The binder, a nanobody, covers a patch of helices and loops on the conjugal transfer protein TrbM from Enterobacterales. Hydrophobic side chains lie there among charged and polar ones.

Target sequence: MNNKFLTALLMSILAFSSTYAVADDSDPSVINQSVDANDPCTVFLCMAGKVRGETPSECSGPNKTFFKIVKKKKGKFKPSQTFDARKAFLGNCPSADPKEVSKILSKFGKVR

Starting nanobody: EVQLVESGGGLVQAGGSLRLSCVASGITVSLQFAAWYRQPPGNERDWVATIWNSFKMQADSVKGRFTVSRDNAKNTLYLQMNSLEPEDTATYYCWDFSRRIWGQGTLVTVSS

Computed backbone of the complex, before any changes:
Amino acid sequence: MNNKFLTALLMSILAFSSTYAVADDSDPSVINQSVDANDPCTVFLCMAGKVRGETPSECSGPNKTFFKIVKKKKGKFKPSQTFDARKAFLGNCPSADPKEVSKILSKFGKVR
Amino acid sequence: EVQLVESGGGLVQAGGSLRLSCVASGITVSLQFAAWYRQPPGNERDWVATIWNSFKMQADSVKGRFTVSRDNAKNTLYLQMNSLEPEDTATYYCWDFSRRIWGQGTLVTVSS
């Protein structure tokens, strides 16, 4: 066992983030802007598509974000609490249409 | 300072067609991740159609009748509306997912 739990590891947490990766915007047929897979509006859009059987590759991450929202108690899955947590997450998006959110939650709100 | 300006609304008879435009003003604006919403009189703002890169999706109520498209050279989002019904009467809004901004809206009235 590495017993070096010394306070000496409390030092610098200065991380360089890349200043940016600029999307190459040459022609409408080519350029994609990266999106935050954890952004509630992106997750809303992707899950609205999933309700309709649409799963573009850009939605792989956002869809995973939605299903990672799970509530458990003593290792047991809690469907109603999971539904509520997923509803609250989508509600952080100002453009999330309540009727579309209801469709998403009806199909996927209690699914593991 | 980015603004979205919708145009092309007006009065049209049922069964008719309209094309709405949403011009993004301000430099370096890209409508890669954008949508159309509508707000019927006295109701909430409903999602209508989304374009994200090459991916397009429509609400069930307009599928097969409305088509979203984009012209990046003109920084313009379009909504082609065919087979209009009185229930399509609403103020139509452009939404930019990346910048979380709304346009000012354009009124579409469909008479029977």

Residues are numbered sequentially along each chain, not by an antibody scheme. At the outset, CDR2 covers target Leu45 and its surroundings, CDR3 reaches target Asp39, Cys41 and Ser95, and the framework forms salt bridges with target Arg52, Lys99 and Lys103. All structures and outcomes here come from computational prediction, not measurement. Each trial edits the incumbent, the best design so far, and is compared with it.

## Trial 1: position 53

With aspartate in place of Asn53 in CDR2, the binder is predicted to grip the target far less tightly. The asparagine only brushes target Ile31, Gln33 and Glu58. A negative charge near Glu58 may be unwelcome, but the variant has no reliable pose in which to check this.

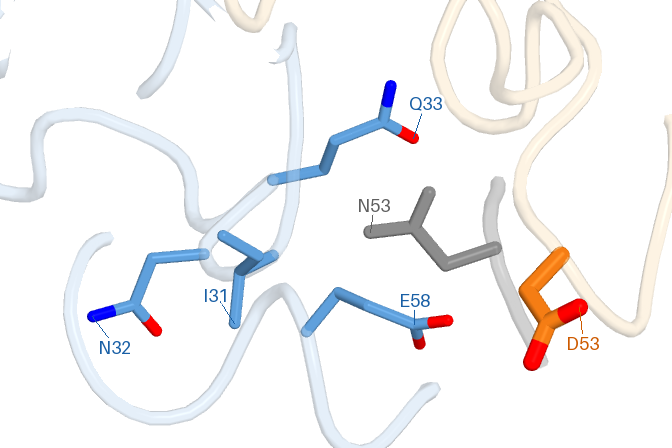
Aspartate in place of Asn53 near target Ile31, Gln33 and Glu58, with the old side chain gray, the new one orange and target residues blue. Only one of the repeated predictions is pictured each time, with dashes for its possible hydrogen bonds; only those that persist from model to model count as bonds in the text.

## Trial 2: positions 95 and 100

The model suggests that phenylalanine in place of Trp95, with threonine in place of Arg100, greatly loosens binding. In CDR3, the tryptophan lies against target Pro94 and hydrogen-bonds to Ser95, while the arginine pairs with target Asp39. Phenylalanine has no hydrogen-bond donor and threonine no charge, so either could be responsible. No dependable pose emerges.

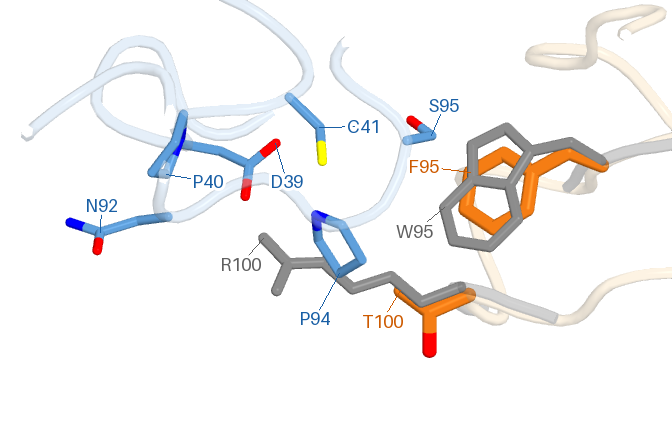
Phenylalanine 95 and threonine 100, overlaid on the incumbent's pose, near target Asp39, Pro94 and Ser95.

## Trial 3: positions 52 and 53

Leucine in place of Trp52, with glycine in place of Asn53, makes for a much worse predicted binder. The tryptophan spreads across target Val35, Leu45, Cys46, Glu58 and Cys59, a patch the leucine merely grazes. The pose moves, and framework Trp47 loses target Arg52 and Asp97. This trial cannot separate the smaller side chain from the flexibility glycine adds.

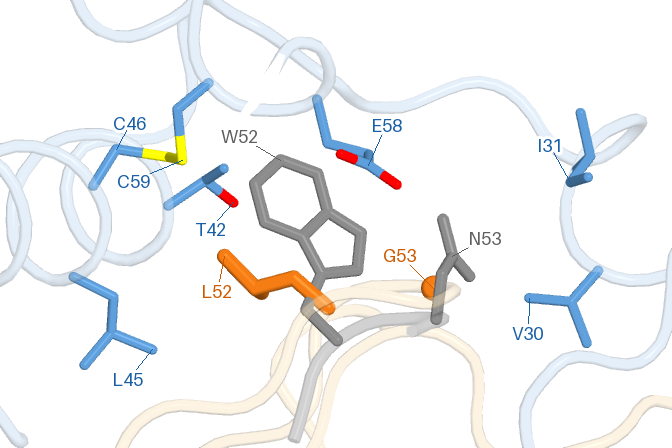
Leucine 52 and glycine 53 near target Leu45, Glu58 and Cys59.

## Trial 4: position 53

The form with threonine in place of Asn53 is expected to hold the target far more weakly. Threonine and neighboring Ser54 both gain hydrogen bonds to target Glu58. However, binder Tyr37 loses a hydrogen bond to target Ser95, and binder Met57 leaves target Arg52. Local gains can evidently come with distant losses, and since threonine is neutral, charge alone cannot explain this position's sensitivity.

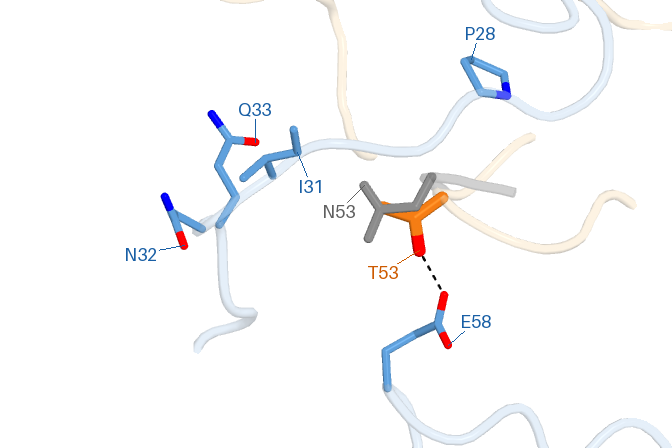
Threonine in place of Asn53 near target Ile31, Gln33 and Glu58.

## Trial 5: positions 52 and 53

Modeling indicates that serine in place of Trp52, with glycine in place of Asn53, sharply weakens binding. The pose is too uncertain to read. Serine offers little to cover target Val35 and Leu45, but Gly53, shared with trial 3, is also a suspect.

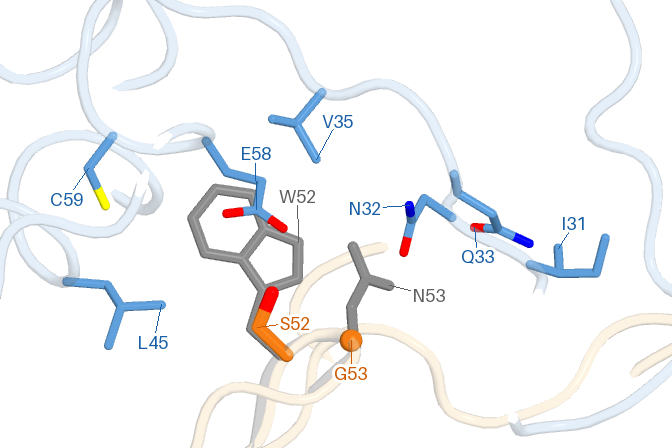
Serine 52 and glycine 53, overlaid on the incumbent's pose, near target Val35, Leu45 and Glu58.

## Trial 6: positions 98 and 100

Histidine in place of Ser98, with alanine in place of Arg100, gives a far poorer predicted binder. Position 98 stays peripheral, trading a light touch on target Gln33 for one on Ser34. Alanine gives up the salt bridge to target Asp39 and offers nothing in return, a plausible cost, and the binder shifts.

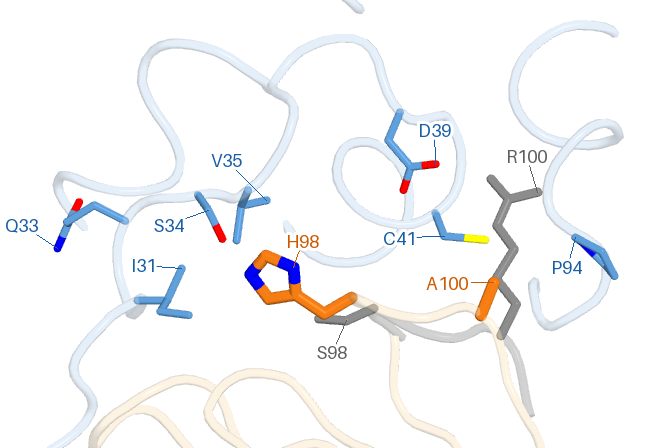
Histidine 98 and alanine 100 near target Gln33, Ser34 and Asp39.

## Trial 7: positions 33 and 100

With methionine in place of Phe33 in CDR1 and tyrosine in place of Arg100, the binder is predicted to grip more tightly. Methionine meets target Leu45, where phenylalanine met Val35. Tyrosine exchanges the salt bridge to target Asp39 for a hydrogen bond and also rests against Cys41 and Pro94, serving both polar and hydrophobic neighbors. Binder Asn53 gains a hydrogen bond to target Glu58. The edits share the credit, and both enter the incumbent.

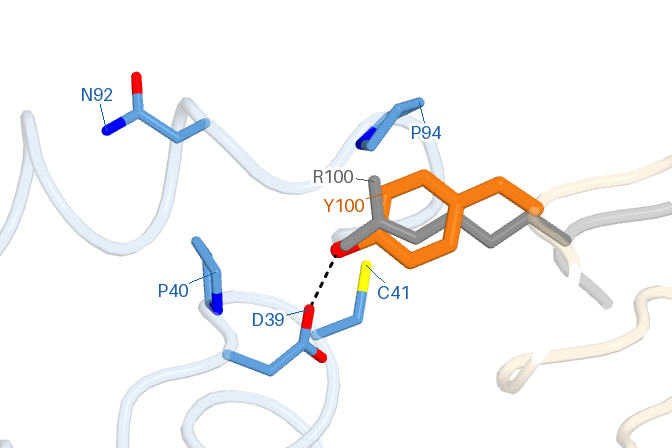
Tyrosine in place of Arg100 near target Asp39, Cys41 and Pro94.

## Trial 8: positions 53 and 95

The modeled complex suggests that tyrosine in place of Asn53, with asparagine in place of Trp95, loosens binding greatly. Tyrosine finds target Gln33 and Val35 but abandons Glu58. Asparagine keeps a hydrogen bond to target Ser95 without the ring's close fit, so that bond alone may be insufficient. The pose changes, and framework Asp60 loses its salt bridge to target Arg52.

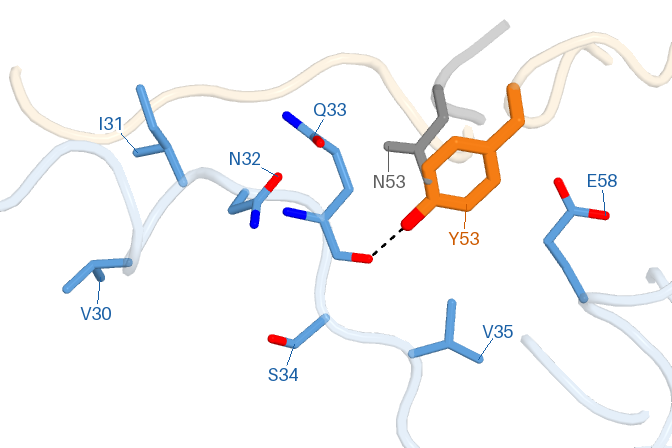
Tyrosine in place of Asn53 near target Gln33, Val35 and Glu58.

## Trial 9: positions 54 and 95

Tyrosine in place of both Ser54 and Trp95 makes for a much worse binder in the prediction. The serine hardly reaches the target, but the tryptophan engages target Ser95, and neither tyrosine finds a lasting contact. As the binder moves, its Trp52 loses target Val35 and its Tyr100 loses target Pro94.

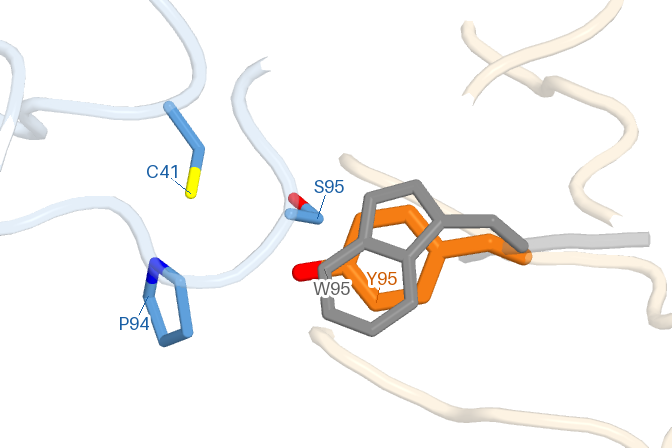
Tyrosine in place of Trp95 near target Cys41, Pro94 and Ser95.

## Trial 10: positions 29 and 52

The form with alanine in place of Val29 and leucine in place of Trp52 is computed to hold the target more firmly. Position 29, in CDR1, has no stable target contact either way. Of the tryptophan's partners, leucine keeps only target Leu45, which binder Phe97 also reaches in the shifted pose. These contacts do not readily explain the gain. Both edits carry forward, and leucine's acceptance here casts more suspicion on Gly53 in trial 3, though the background differs.

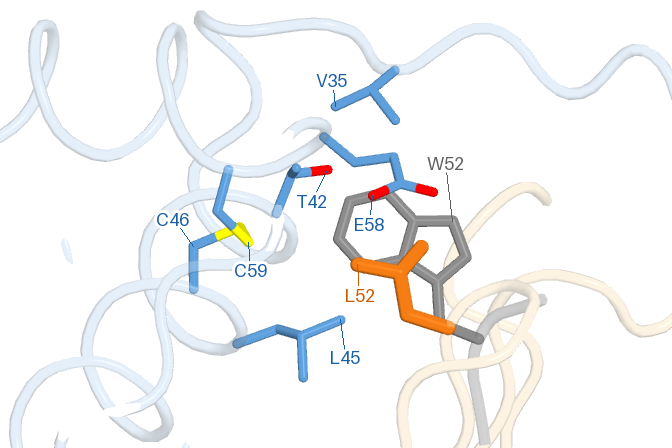
Leucine in place of Trp52 near target Val35, Leu45 and Glu58.

## Trial 11: positions 95 and 100

The model indicates that tyrosine in place of Trp95, with phenylalanine in place of Tyr100, severely weakens binding. The old residues hydrogen-bond to target Ser95 and Asp39 respectively, while neither new ring stays in contact. The pose slips, and binder Leu52 leaves target Leu45. Being aromatic is apparently not enough for this pair.

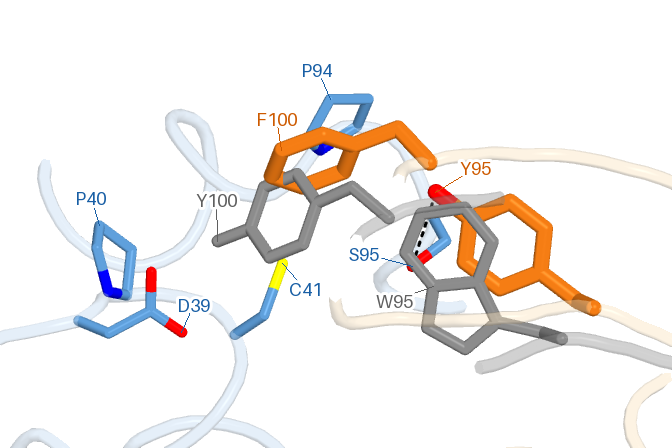
Tyrosine 95 and phenylalanine 100 near target Asp39, Pro94 and Ser95.

## Trial 12: position 55

Proline in place of Phe55 in CDR2 yields a far worse predicted binder. Phenylalanine leans on target Glu54 and Pro56, but proline keeps only Pro56. The binder settles differently, its Leu52 losing target Leu45 and its Met57 losing target Ala48. Proline's short reach and constrained backbone probably suit this loop poorly.

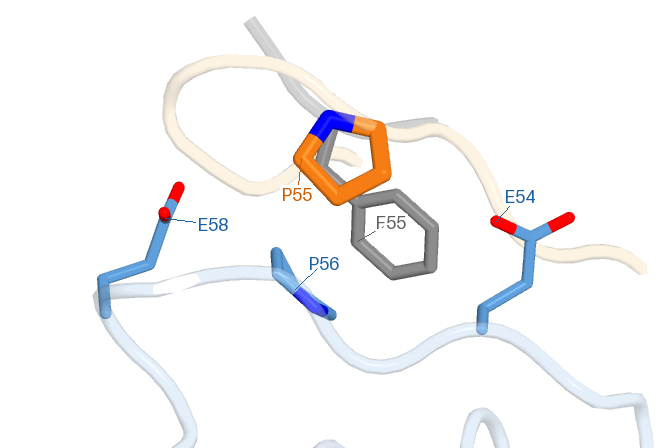
Proline in place of Phe55 near target Glu54, Pro56 and Glu58.

## Trial 13: position 55

With tryptophan in place of Phe55, the binder is expected to grip more tightly. The larger ring keeps target Glu54 and Pro56, extends to Leu45, Gly49 and Cys59, and hydrogen-bonds to Glu54, which phenylalanine's ring cannot do. Binder Leu52 also picks up target Val35. Together with the proline result, this suggests the site rewards a broad side chain. Trp55 joins the incumbent.

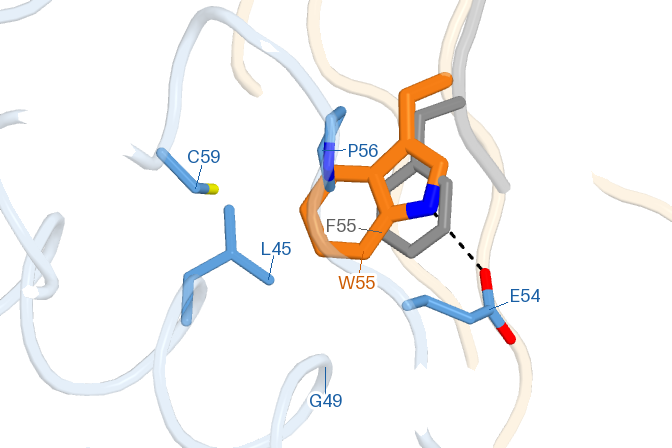
Tryptophan in place of Phe55 near target Leu45, Gly49, Glu54, Pro56 and Cys59.

## Trial 14: position 58

The modeled complex suggests that glycine in place of Gln58 leaves binding about the same. Either residue only skims target Arg52, so this CDR2 side chain seems to contribute little. The incumbent keeps glutamine.

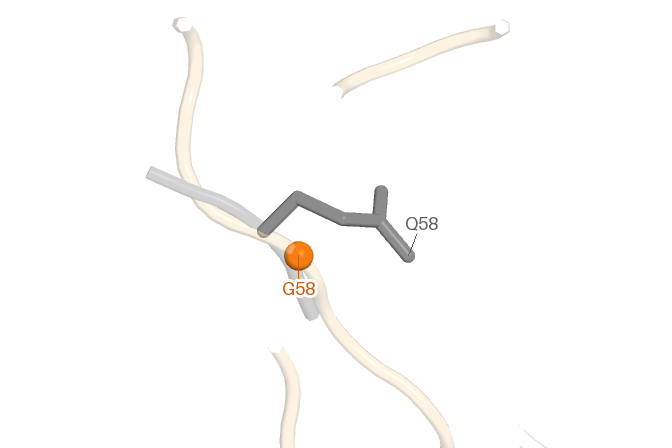
Glycine in place of Gln58, with no target residue near enough to draw.

## Trial 15: position 100

Glycine in place of Tyr100 makes for a worse predicted binder. The contacts with target Asp39, Cys41 and Pro94 vanish. Farther off, binder Met33 loses target Leu45 and binder Trp55 loses target Cys59. This lone edit shows that the tyrosine contributes, perhaps partly by steadying the other loops.

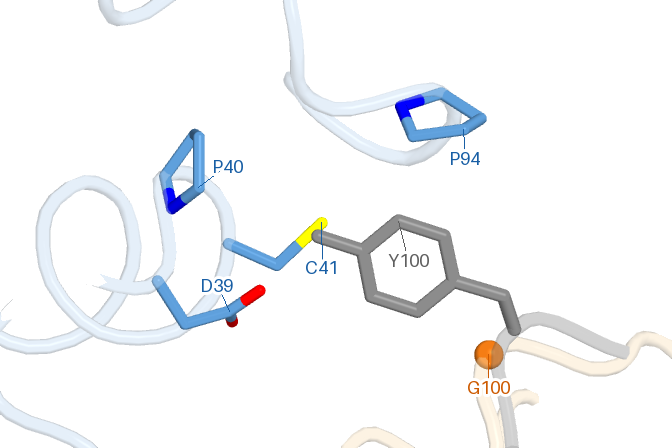
Glycine in place of Tyr100 near target Asp39, Cys41 and Pro94.

## Trial 16: positions 32 and 100

The form with asparagine in place of Gln32 and glycine in place of Tyr100 is predicted to grip less tightly. In CDR1, glutamine rests on target Ile31 and Gln33, while asparagine keeps Gln33 and hydrogen-bonds to the Ile31 backbone. That bond does not appear to offset the missing tyrosine contacts, and the incumbent stands.

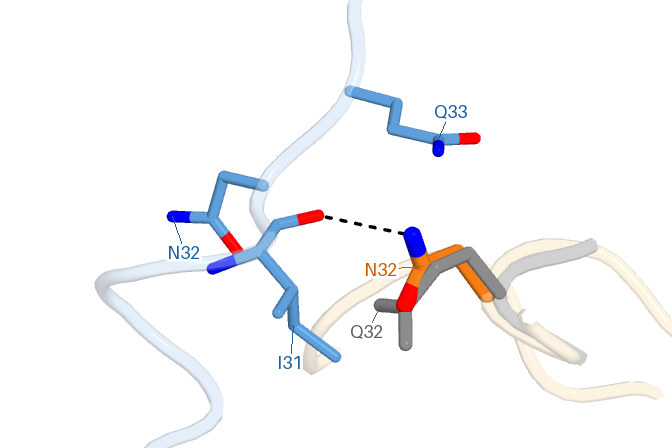
Asparagine in place of Gln32 near target Ile31, Asn32 and Gln33.

## What this target wants

The best design is the incumbent from trial 13, carrying Ala29, Met33, Leu52, Trp55 and Tyr100. Its interface is modeled with confidence, and its predicted binding is far better than at the start.

Final nanobody: EVQLVESGGGLVQAGGSLRLSCVASGITASLQMAAWYRQPPGNERDWVATILNSWKMQADSVKGRFTVSRDNAKNTLYLQMNSLEPEDTATYYCWDFSRYIWGQGTLVTVSS

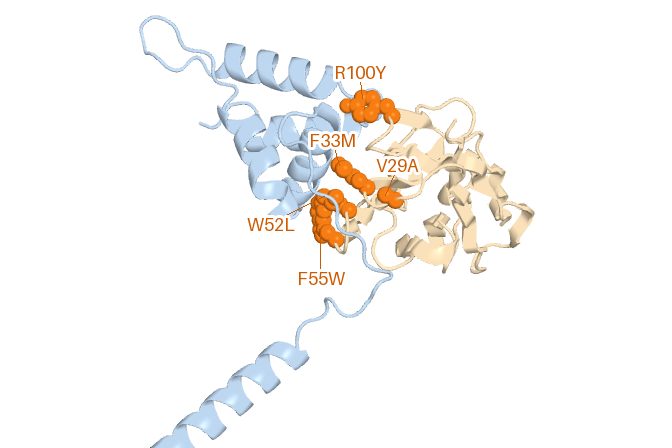
The final complex, with the target pale blue, the binder pale orange and side chains that differ from the start as orange spheres.

The predictions favor hydrophobic cover around target Leu45, supplied by binder Met33, Leu52, Trp55 and Phe97. They also favor large rings that can hydrogen-bond: Trp55 at target Glu54, Tyr100 at target Asp39, and Trp95 at target Ser95, although Trp95 is only ever replaced alongside another edit. Binder position 53 does best as asparagine, which finally links target Glu58 and the Gln33 backbone.

The framework, never edited, also carries the interface: binder Tyr37 and Trp102 meet target Ser95, binder Trp47 meets target Asp97, and binder Asp46 and Asp60 pair with the target's basic residues. Binder position 58 seems permissive. The predictions argue against replacing Asn53 or Trp95, putting proline at 55, or stripping the side chain from 100.